# Reading a nanobody interface through its mutations

The target is a clan AA aspartic protease from Nitrososphaerota.

Target sequence: MISEALTIQYKNNLPLVSMGIIDAGSNKKIVVDAHLDFASSKTIIPTYIANDMNLSFAGSDETVTGAGIIHIPYYEVSIEVFGELYESVHVGCLDLPERTPAKALLGRDILDNYRICLDGKRKEIKVLR

Starting nanobody, numbered sequentially along the chain: QVQLVESGGGMVQPGGSLRLSCAASGFTISKSMMSWVRRAPGKGPEWVSTISQGPTETYYADSVKGRFTISRDNAKNTLYLQMNSLKPEDTALYYCARYDRPSIWNLDDAHWGQGTQVTVSS

In silico complex, binder last:
């Protein structure tokens, strides 16, 4: 029997997950906290990670924000999350507001592989395939 | 050539502890996602715990969380499973696994050792 569920505890009463960002060329890995963002089709990382790791540029595209449509760069990375590695992921690069609890967003490009339940009473995230 | 050799199993009474070891050769364990998987009598494989390549993240099945600890010693190229507060339900053949495609959700492509038997009984 392969694992049927993964239970992740909230961090500081928030449903944040750890996400590994891996540069395939150097094999360097940085782990960050991420919000679960079902409204975003793409996973988003902060600018300093792309710069510090010299990530491979993958193009740019428009993104809708509260201030209008903006153009953001995308980079090719591997993402490790929920005990699974995703290779050749194109992540957007955009800095979230200073006061957000985490600076990365895990989007539907990854989230759509799972059934996810947020249990606010137990402060747990349940992840199922 | 990849080899995984598990050891440290044995008989123990409920509430006892064991530490399992998995000696790896042919690859560097710090650069691989490594897992412990167990097979109880008459049952299929059950995922127990996973340690990621560095920086380290660890994952545990709900049934062992708080009781088992996965770790590795990079200098010895060896994976460990510290098992505390053992229960009869933990009785199984325990395998060390290396994934070709890292995923706790799919064990079919894992490279396995021979296993080490853990028996928990009164």

All structures and outcomes here are computed predictions, and none has been checked by experiment.

## Side chains in CDR3 and CDR2

Trial 1. What does W105->D do in the binder's CDR3?

Prediction: The mutation is damaging, so the starting design stays as the parent, the design each new trial builds on. W105 lies against a broad target patch that includes L6, E84, Y114, V127 and R129, and hydrogen bonds to the backbone of F82. With aspartate, the binder has no reliable placement. A small, charged group probably cannot replace the large indole ring or its hydrogen bond donor.

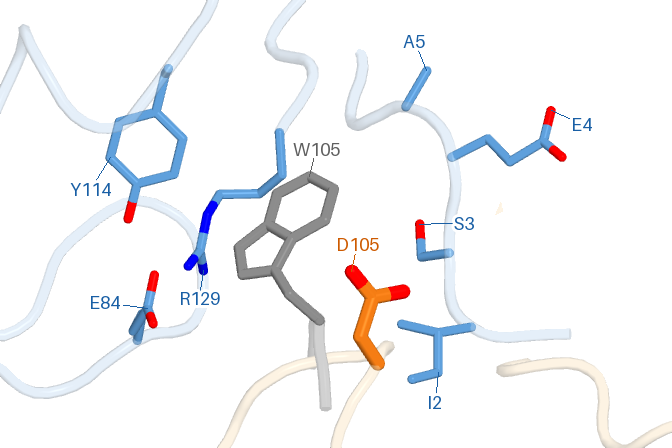
W105->D laid onto the parent's pose near target S3, E84, Y114 and R129, with the old side chain gray, the new one orange and target residues blue. These views use one predicted model apiece and draw its polar contacts as dashes; the text goes by what most predictions agree on, which may be fewer bonds.

Trial 2. How does the binder respond to Q53->W in CDR2?

Prediction: This change is advantageous, and W53 is carried forward. The glutamine offers only a backbone hydrogen bond to target K29. Tryptophan keeps that bond and also rests against target I22 and N27, suggesting that its broad ring covers strand surface the glutamine leaves unused. Elsewhere, binder P55 reaches target V31 and binder W105 gains a hydrogen bond to target E84, while binder Y59 loses touch with target F82.

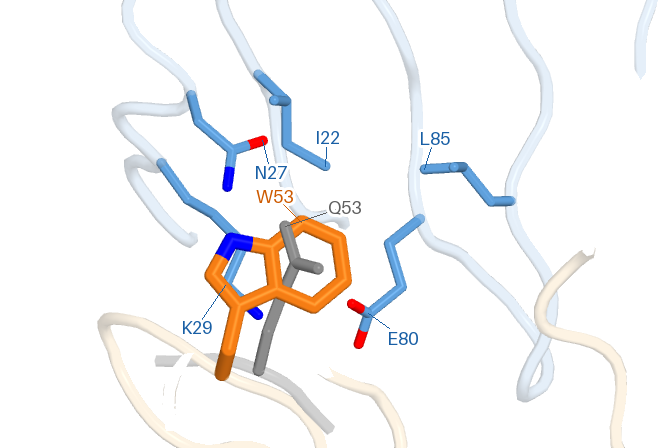
Q53->W with target I22, N27 and K29.

Trial 3. What follows from pairing G54->Y in CDR2 with D108->S in CDR3?

Prediction: The pair is tolerated, with no real change, and the parent is kept. Neither original residue has a steady target contact. The new tyrosine only grazes target K29, and the serine finds no partner. Small gains elsewhere come with the loss of the salt bridge between binder D62 and target K126. Both mutated positions seem peripheral.

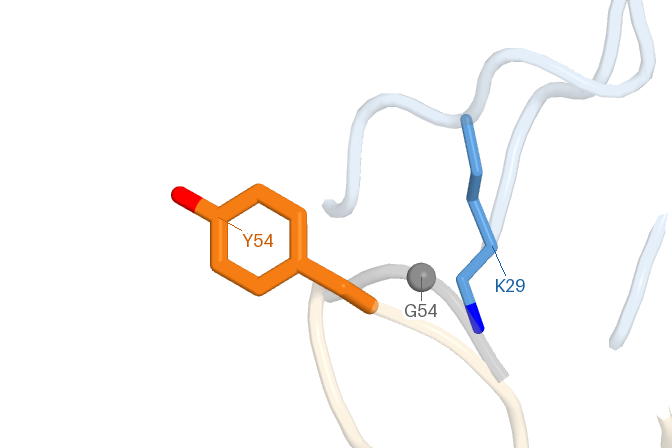
G54->Y beside target K29.

Trial 4. Does S103->N in CDR3 make a difference?

Prediction: Asparagine is advantageous and becomes part of the parent. The serine both touches target E84 and hydrogen bonds to it. Asparagine keeps the packing without that bond, and binder W105 also loses its hydrogen bond to target E84. These contacts do not explain the gain.

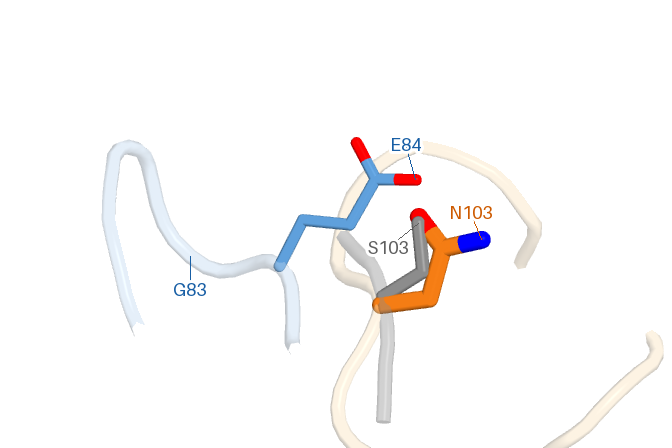
S103->N next to target G83 and E84.

## CDR2 and the neighbouring loops

Trial 5. What happens when S52->D in CDR2 accompanies I104->Q in CDR3?

Prediction: Together they are severely damaging, and neither is kept. In the parent, S52 sits just within reach of target K29 and E80, while I104 lies against target G83 and shares a backbone hydrogen bond with it. The variant yields no dependable complex. Aspartate may be repelled by target E80, and polar glutamine may replace isoleucine's packing poorly, but the trial cannot separate the two.

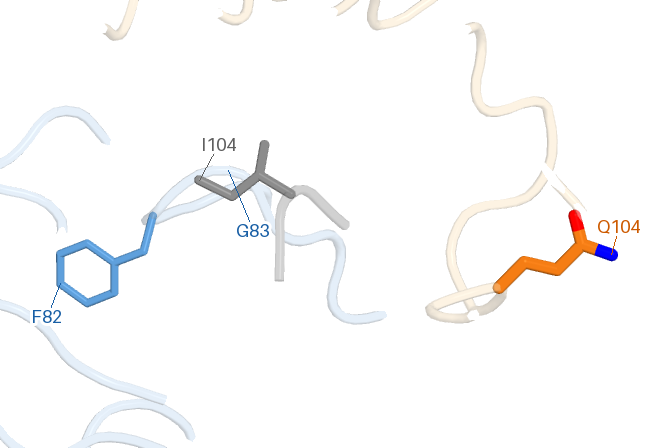
I104->Q laid onto the parent's pose, with target F82 and G83.

Trial 6. How do S52->N and P55->D, both in CDR2, fare?

Prediction: This pair is strongly damaging, leaving the parent unchanged. Binder S52 lightly touches target K29 and E80, and binder P55 rests on target K29 and V31. After the mutations, the binder's position is uncertain. Asparagine might crowd the serine's site, or trading proline's rigid, nonpolar ring for a charge might cost both loop shape and packing.

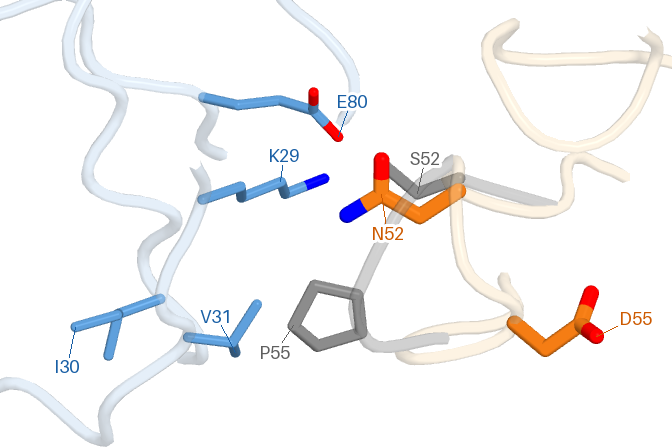
S52->N and P55->D overlaid on the parent's pose near target K29, V31 and E80.

Trial 7. What comes of T56->G together with Y59->L in CDR2?

Prediction: The combination is advantageous, and both mutations enter the parent. Binder position 56 has no steady target contact before or after. At 59, tyrosine touches target L6 and G83, whereas leucine keeps only the hydrophobic contact with L6.

Between the two sites, binder E57 leaves target S18 and forms a salt bridge with target K29, although it also comes near the like charge of E80. A close approach between two other acids, binder E46 and target E4, disappears. Glycine's flexibility or leucine's smaller size may let the loop settle differently, but neither mutation can be credited alone.

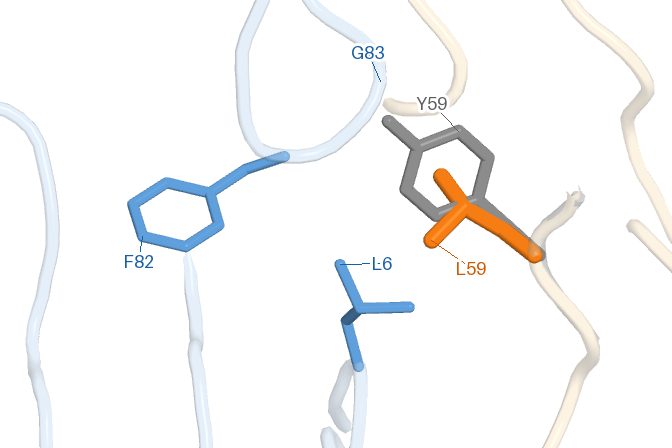
Y59->L with target L6, F82 and G83.

Trial 8. What is the effect of M33->L in CDR1?

Prediction: Leucine is highly damaging, so M33 stays. The methionine lies across target E80 and G83. With leucine, the binder shifts and residue 33 merely brushes target L94, while binder E57 loses its salt bridge to target K29 and its contact with V31. Both side chains are hydrophobic and similar in size, so the likely issue is shape: slender, flexible methionine may fit where a branched chain cannot.

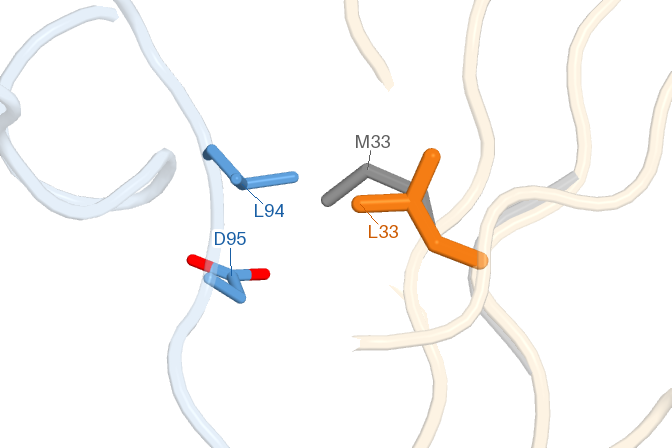
M33->L near target L94 and D95, with the parent binder laid onto the new pose.

## Around the target's E80 to E84 segment

Trial 9. How does CDR3 take N103->F?

Prediction: The mutation is severely damaging and is not kept. In the current parent, N103 sits against target E84 and makes a backbone-to-backbone hydrogen bond with target G83. The phenylalanine variant cannot be placed reliably. A bulky nonpolar ring is probably a poor neighbour for the acidic E84, especially where the two backbones run so close.

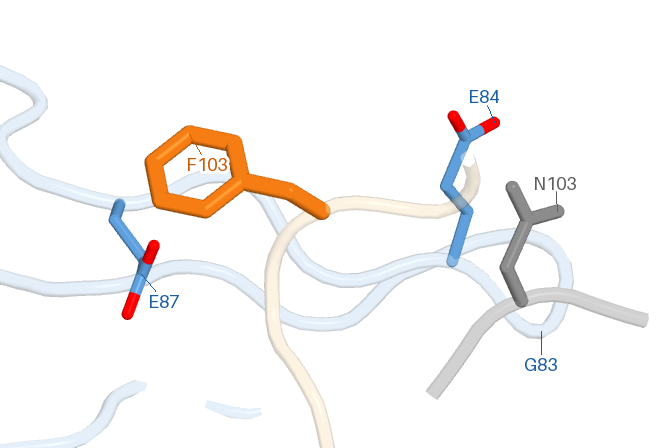
N103->F laid onto the parent's pose beside target G83, E84 and E87.

Trial 10. And what about N103->Y?

Prediction: Tyrosine is also very damaging, and N103 remains. No credible complex emerges to replace the asparagine's contacts with target G83 and E84. Adding a polar hydroxyl to the ring does not rescue it, which points to bulk as a problem shared by both aromatic residues.

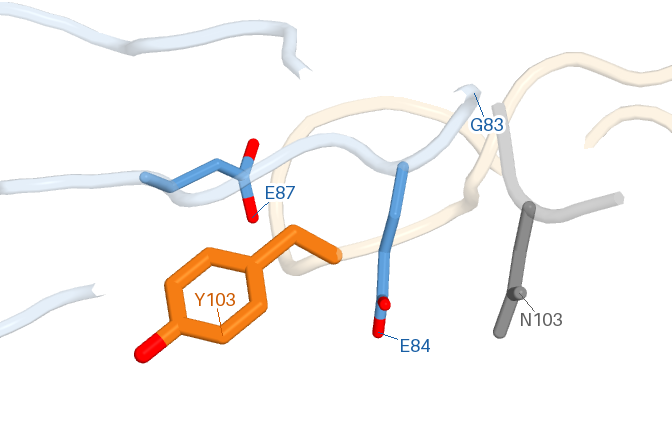
N103->Y overlaid on the parent's pose, with target G83, E84 and E87.

Trial 11. What do M33->V in CDR1 and S52->T in CDR2 do together?

Prediction: They are strongly damaging, and the parent stands. Its M33 covers target E80 and G83, and its S52 now hydrogen bonds to target K29 and E80. In the variant the binder shifts, valine only skims E80, and threonine hardly reaches K29 or E80. Binder E57 again loses its hold on target K29 and V31. Both new side chains branch next to the backbone, which may suit this site poorly, though either could be responsible.

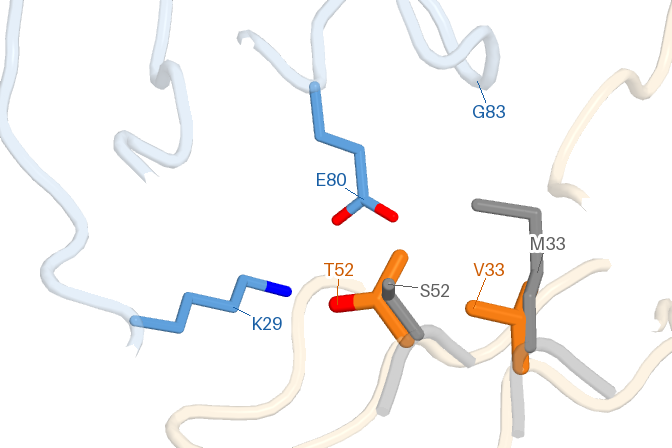
S52->T and M33->V with target K29, E80 and G83.

Trial 12. What if L59->Y in CDR2 is combined with Y99->T in CDR3?

Prediction: The result is highly damaging, and both mutations are dropped. The restored tyrosine touches target F82 and G83 as well as leucine's partner L6, while binder W53 loses contact with target N27. Binder position 99 has no steady target contact in either form, so the contacts leave the size of the loss unexplained. Since earlier parents carry Y59, one untested possibility is that Y99 supports CDR3 from within.

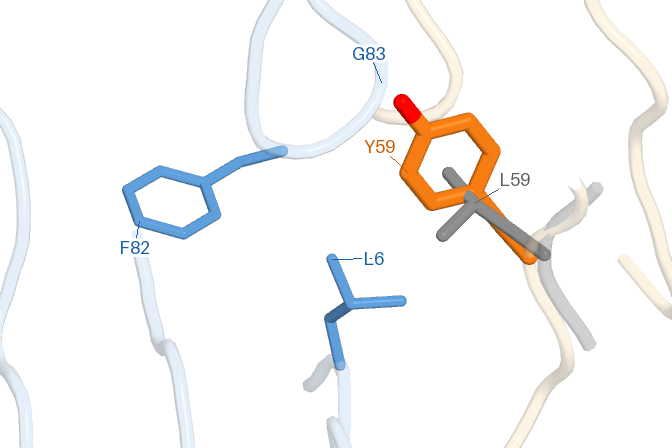
L59->Y beside target L6, F82 and G83.

Trial 13. Where do P55->A in CDR2 and N103->D in CDR3 lead?

Prediction: This pairing is severely damaging, so the parent is retained. Binder P55 contacts target K29 and V31, and binder N103 contacts target G83 and E84, but the variant has no trustworthy arrangement on the target. Aspartate is close to asparagine in shape, yet would put a negative charge beside E84. That repulsion is a plausible cause, as is the lost rigidity of proline.

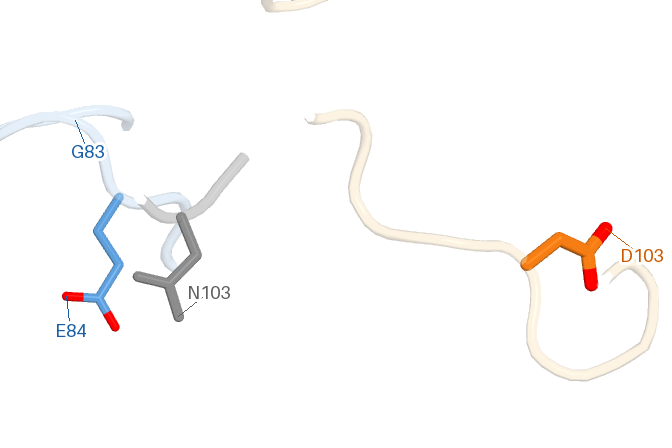
N103->D laid onto the parent's pose near target G83 and E84.

## The K29 strand, the L6 patch and the CDR3 contacts

Trial 14. How do S52->K and L59->M play out in CDR2?

Prediction: The two are very damaging, and neither goes forward. The parent's S52 hydrogen bonds to target K29 and E80, and its L59 meets target L6. With the mutations, the complex is no longer well defined. A long, positive lysine could crowd the serine's site and repel K29, although a cost from the methionine cannot be excluded.

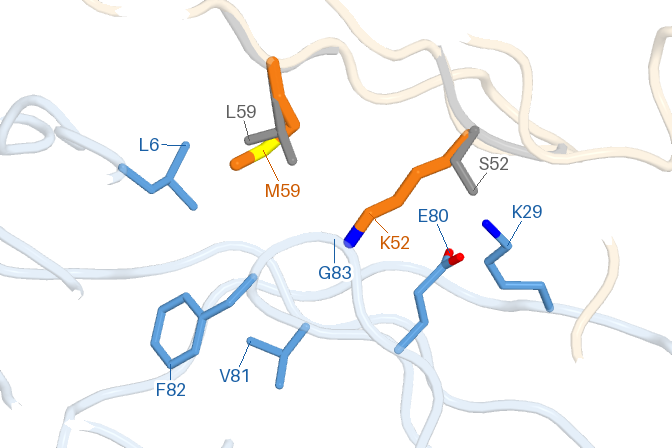
S52->K and L59->M overlaid on the parent's pose, with target L6, K29, E80 and F82.

Trial 15. What does P55->L do on its own in CDR2?

Prediction: Leucine is tolerated, faring about the same as proline, and the parent keeps P55. The contact with target V31 survives while the one with K29 goes, as does the backbone hydrogen bond between binder N103 and target G83. Proline's ring therefore seems dispensable, at least when another nonpolar side chain can meet V31.

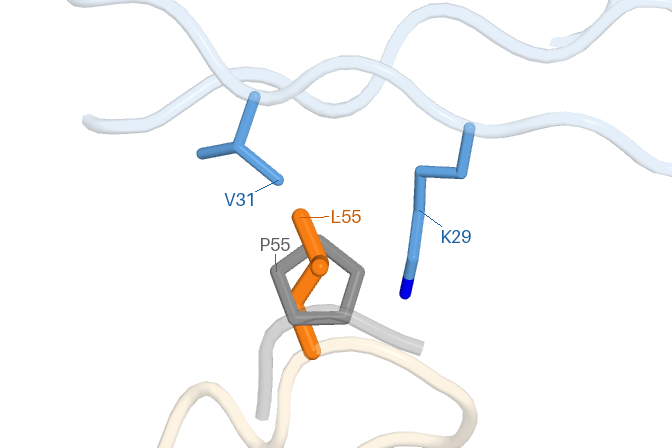
P55->L next to target K29 and V31.

Trial 16. How does W105->Y in CDR3 compare with the parent?

Prediction: The swap is severely damaging, and W105 is kept. Tryptophan spans target S3, L6, E84, Y114, V127 and R129 and hydrogen bonds to the backbone of F82. Tyrosine leaves the binder without a convincing placement. Alongside the aspartate result, this suggests that the site needs the size and hydrogen bond geometry of indole, beyond simply an aromatic ring.

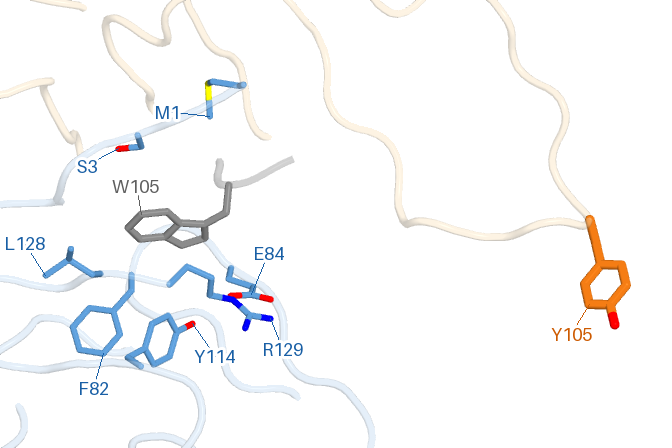
W105->Y laid onto the parent's pose among target S3, F82, E84, Y114 and R129.

Trial 17. What happens with L59->V in CDR2?

Prediction: Valine is strongly damaging, so L59 stays. Leucine reaches target L6, whereas the valine variant gives no reliable complex. Tyrosine also makes that contact, so valine may simply be too short, or its branch near the backbone may sit awkwardly.

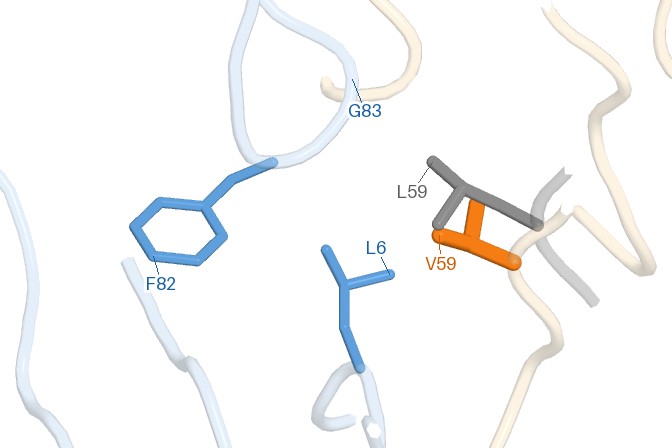
L59->V with target L6, F82 and G83.

Trial 18. What is the effect of P55->E in CDR2 plus R101->Y in CDR3?

Prediction: The combination is highly damaging and is not adopted. In the parent, P55 rests on target K29 and V31, while R101 forms a salt bridge with target E87 and a hydrogen bond to the backbone of L85. The variant docks differently, with its glutamate lacking any steady partner and its tyrosine against target L94, L96 and L105. Losing the charge pair, losing the proline's packing, or offering a ring to those leucines could each contribute.

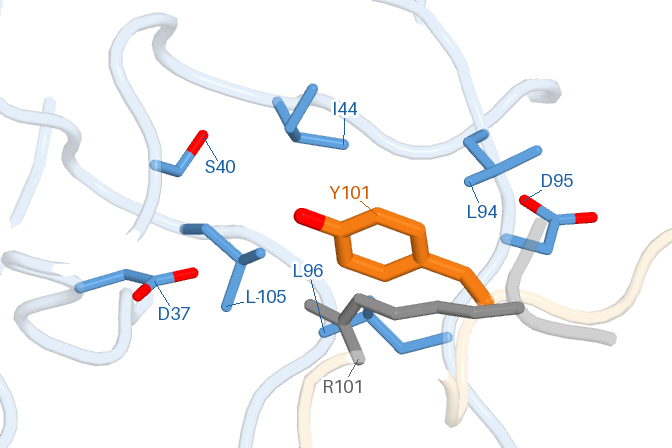
R101->Y near target L94, L96 and L105, with the parent binder laid onto the new pose.

## The whole interface

The best design is the parent from trial 7, which carries Q53->W, T56->G, Y59->L and S103->N. Relative to the start, this set is predicted to be strongly advantageous.

Final sequence: QVQLVESGGGMVQPGGSLRLSCAASGFTISKSMMSWVRRAPGKGPEWVSTISWGPGETLYADSVKGRFTISRDNAKNTLYLQMNSLKPEDTALYYCARYDRPNIWNLDDAHWGQGTQVTVSS

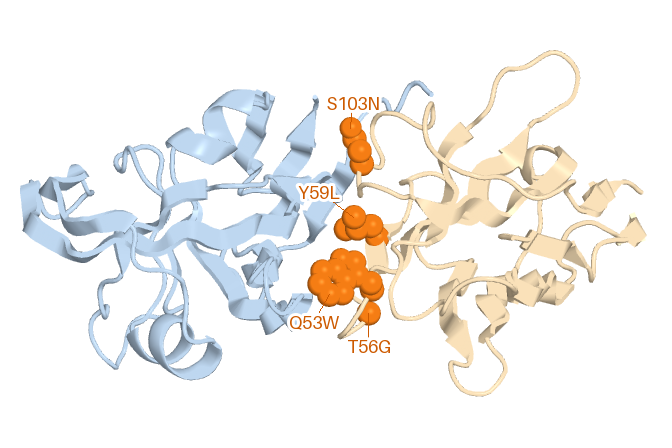
The final complex, with the target pale blue, the binder pale orange and the side chains that differ from the start as orange spheres.

In the binder's CDR3, the predictions favor tryptophan at 105, covering the target patch around L6, Y114 and V127. Binder residues 102 to 104 make backbone hydrogen bonds with target G83 and L85, and within that stretch a compact, neutral asparagine at 103 is preferred to serine and far preferred to an aromatic ring. Nonpolar I104 and positive R101, the partner of target E87, look worth keeping, although each is changed only as part of a pair.

In CDR1 and CDR2, the predictions favor unbranched methionine at 33, tryptophan at 53 against target I22 and N27, and a small serine at 52 between target K29 and E80, the last again judged from paired mutations. Either proline or leucine at 55 can meet target V31. Leucine at 59, facing target L6, is favored together with glycine at 56, in an arrangement where binder E57 pairs with target K29.

The predictions argue against shrinking binder residue 105, placing a ring at 103 or shortening 59 to valine. Less certainly, they disfavor charges at 52, 55 and 103. Even swaps that look conservative, such as M33->L and W105->Y, are predicted to be very damaging, so this target appears to favor particular side chain shapes as much as chemical classes.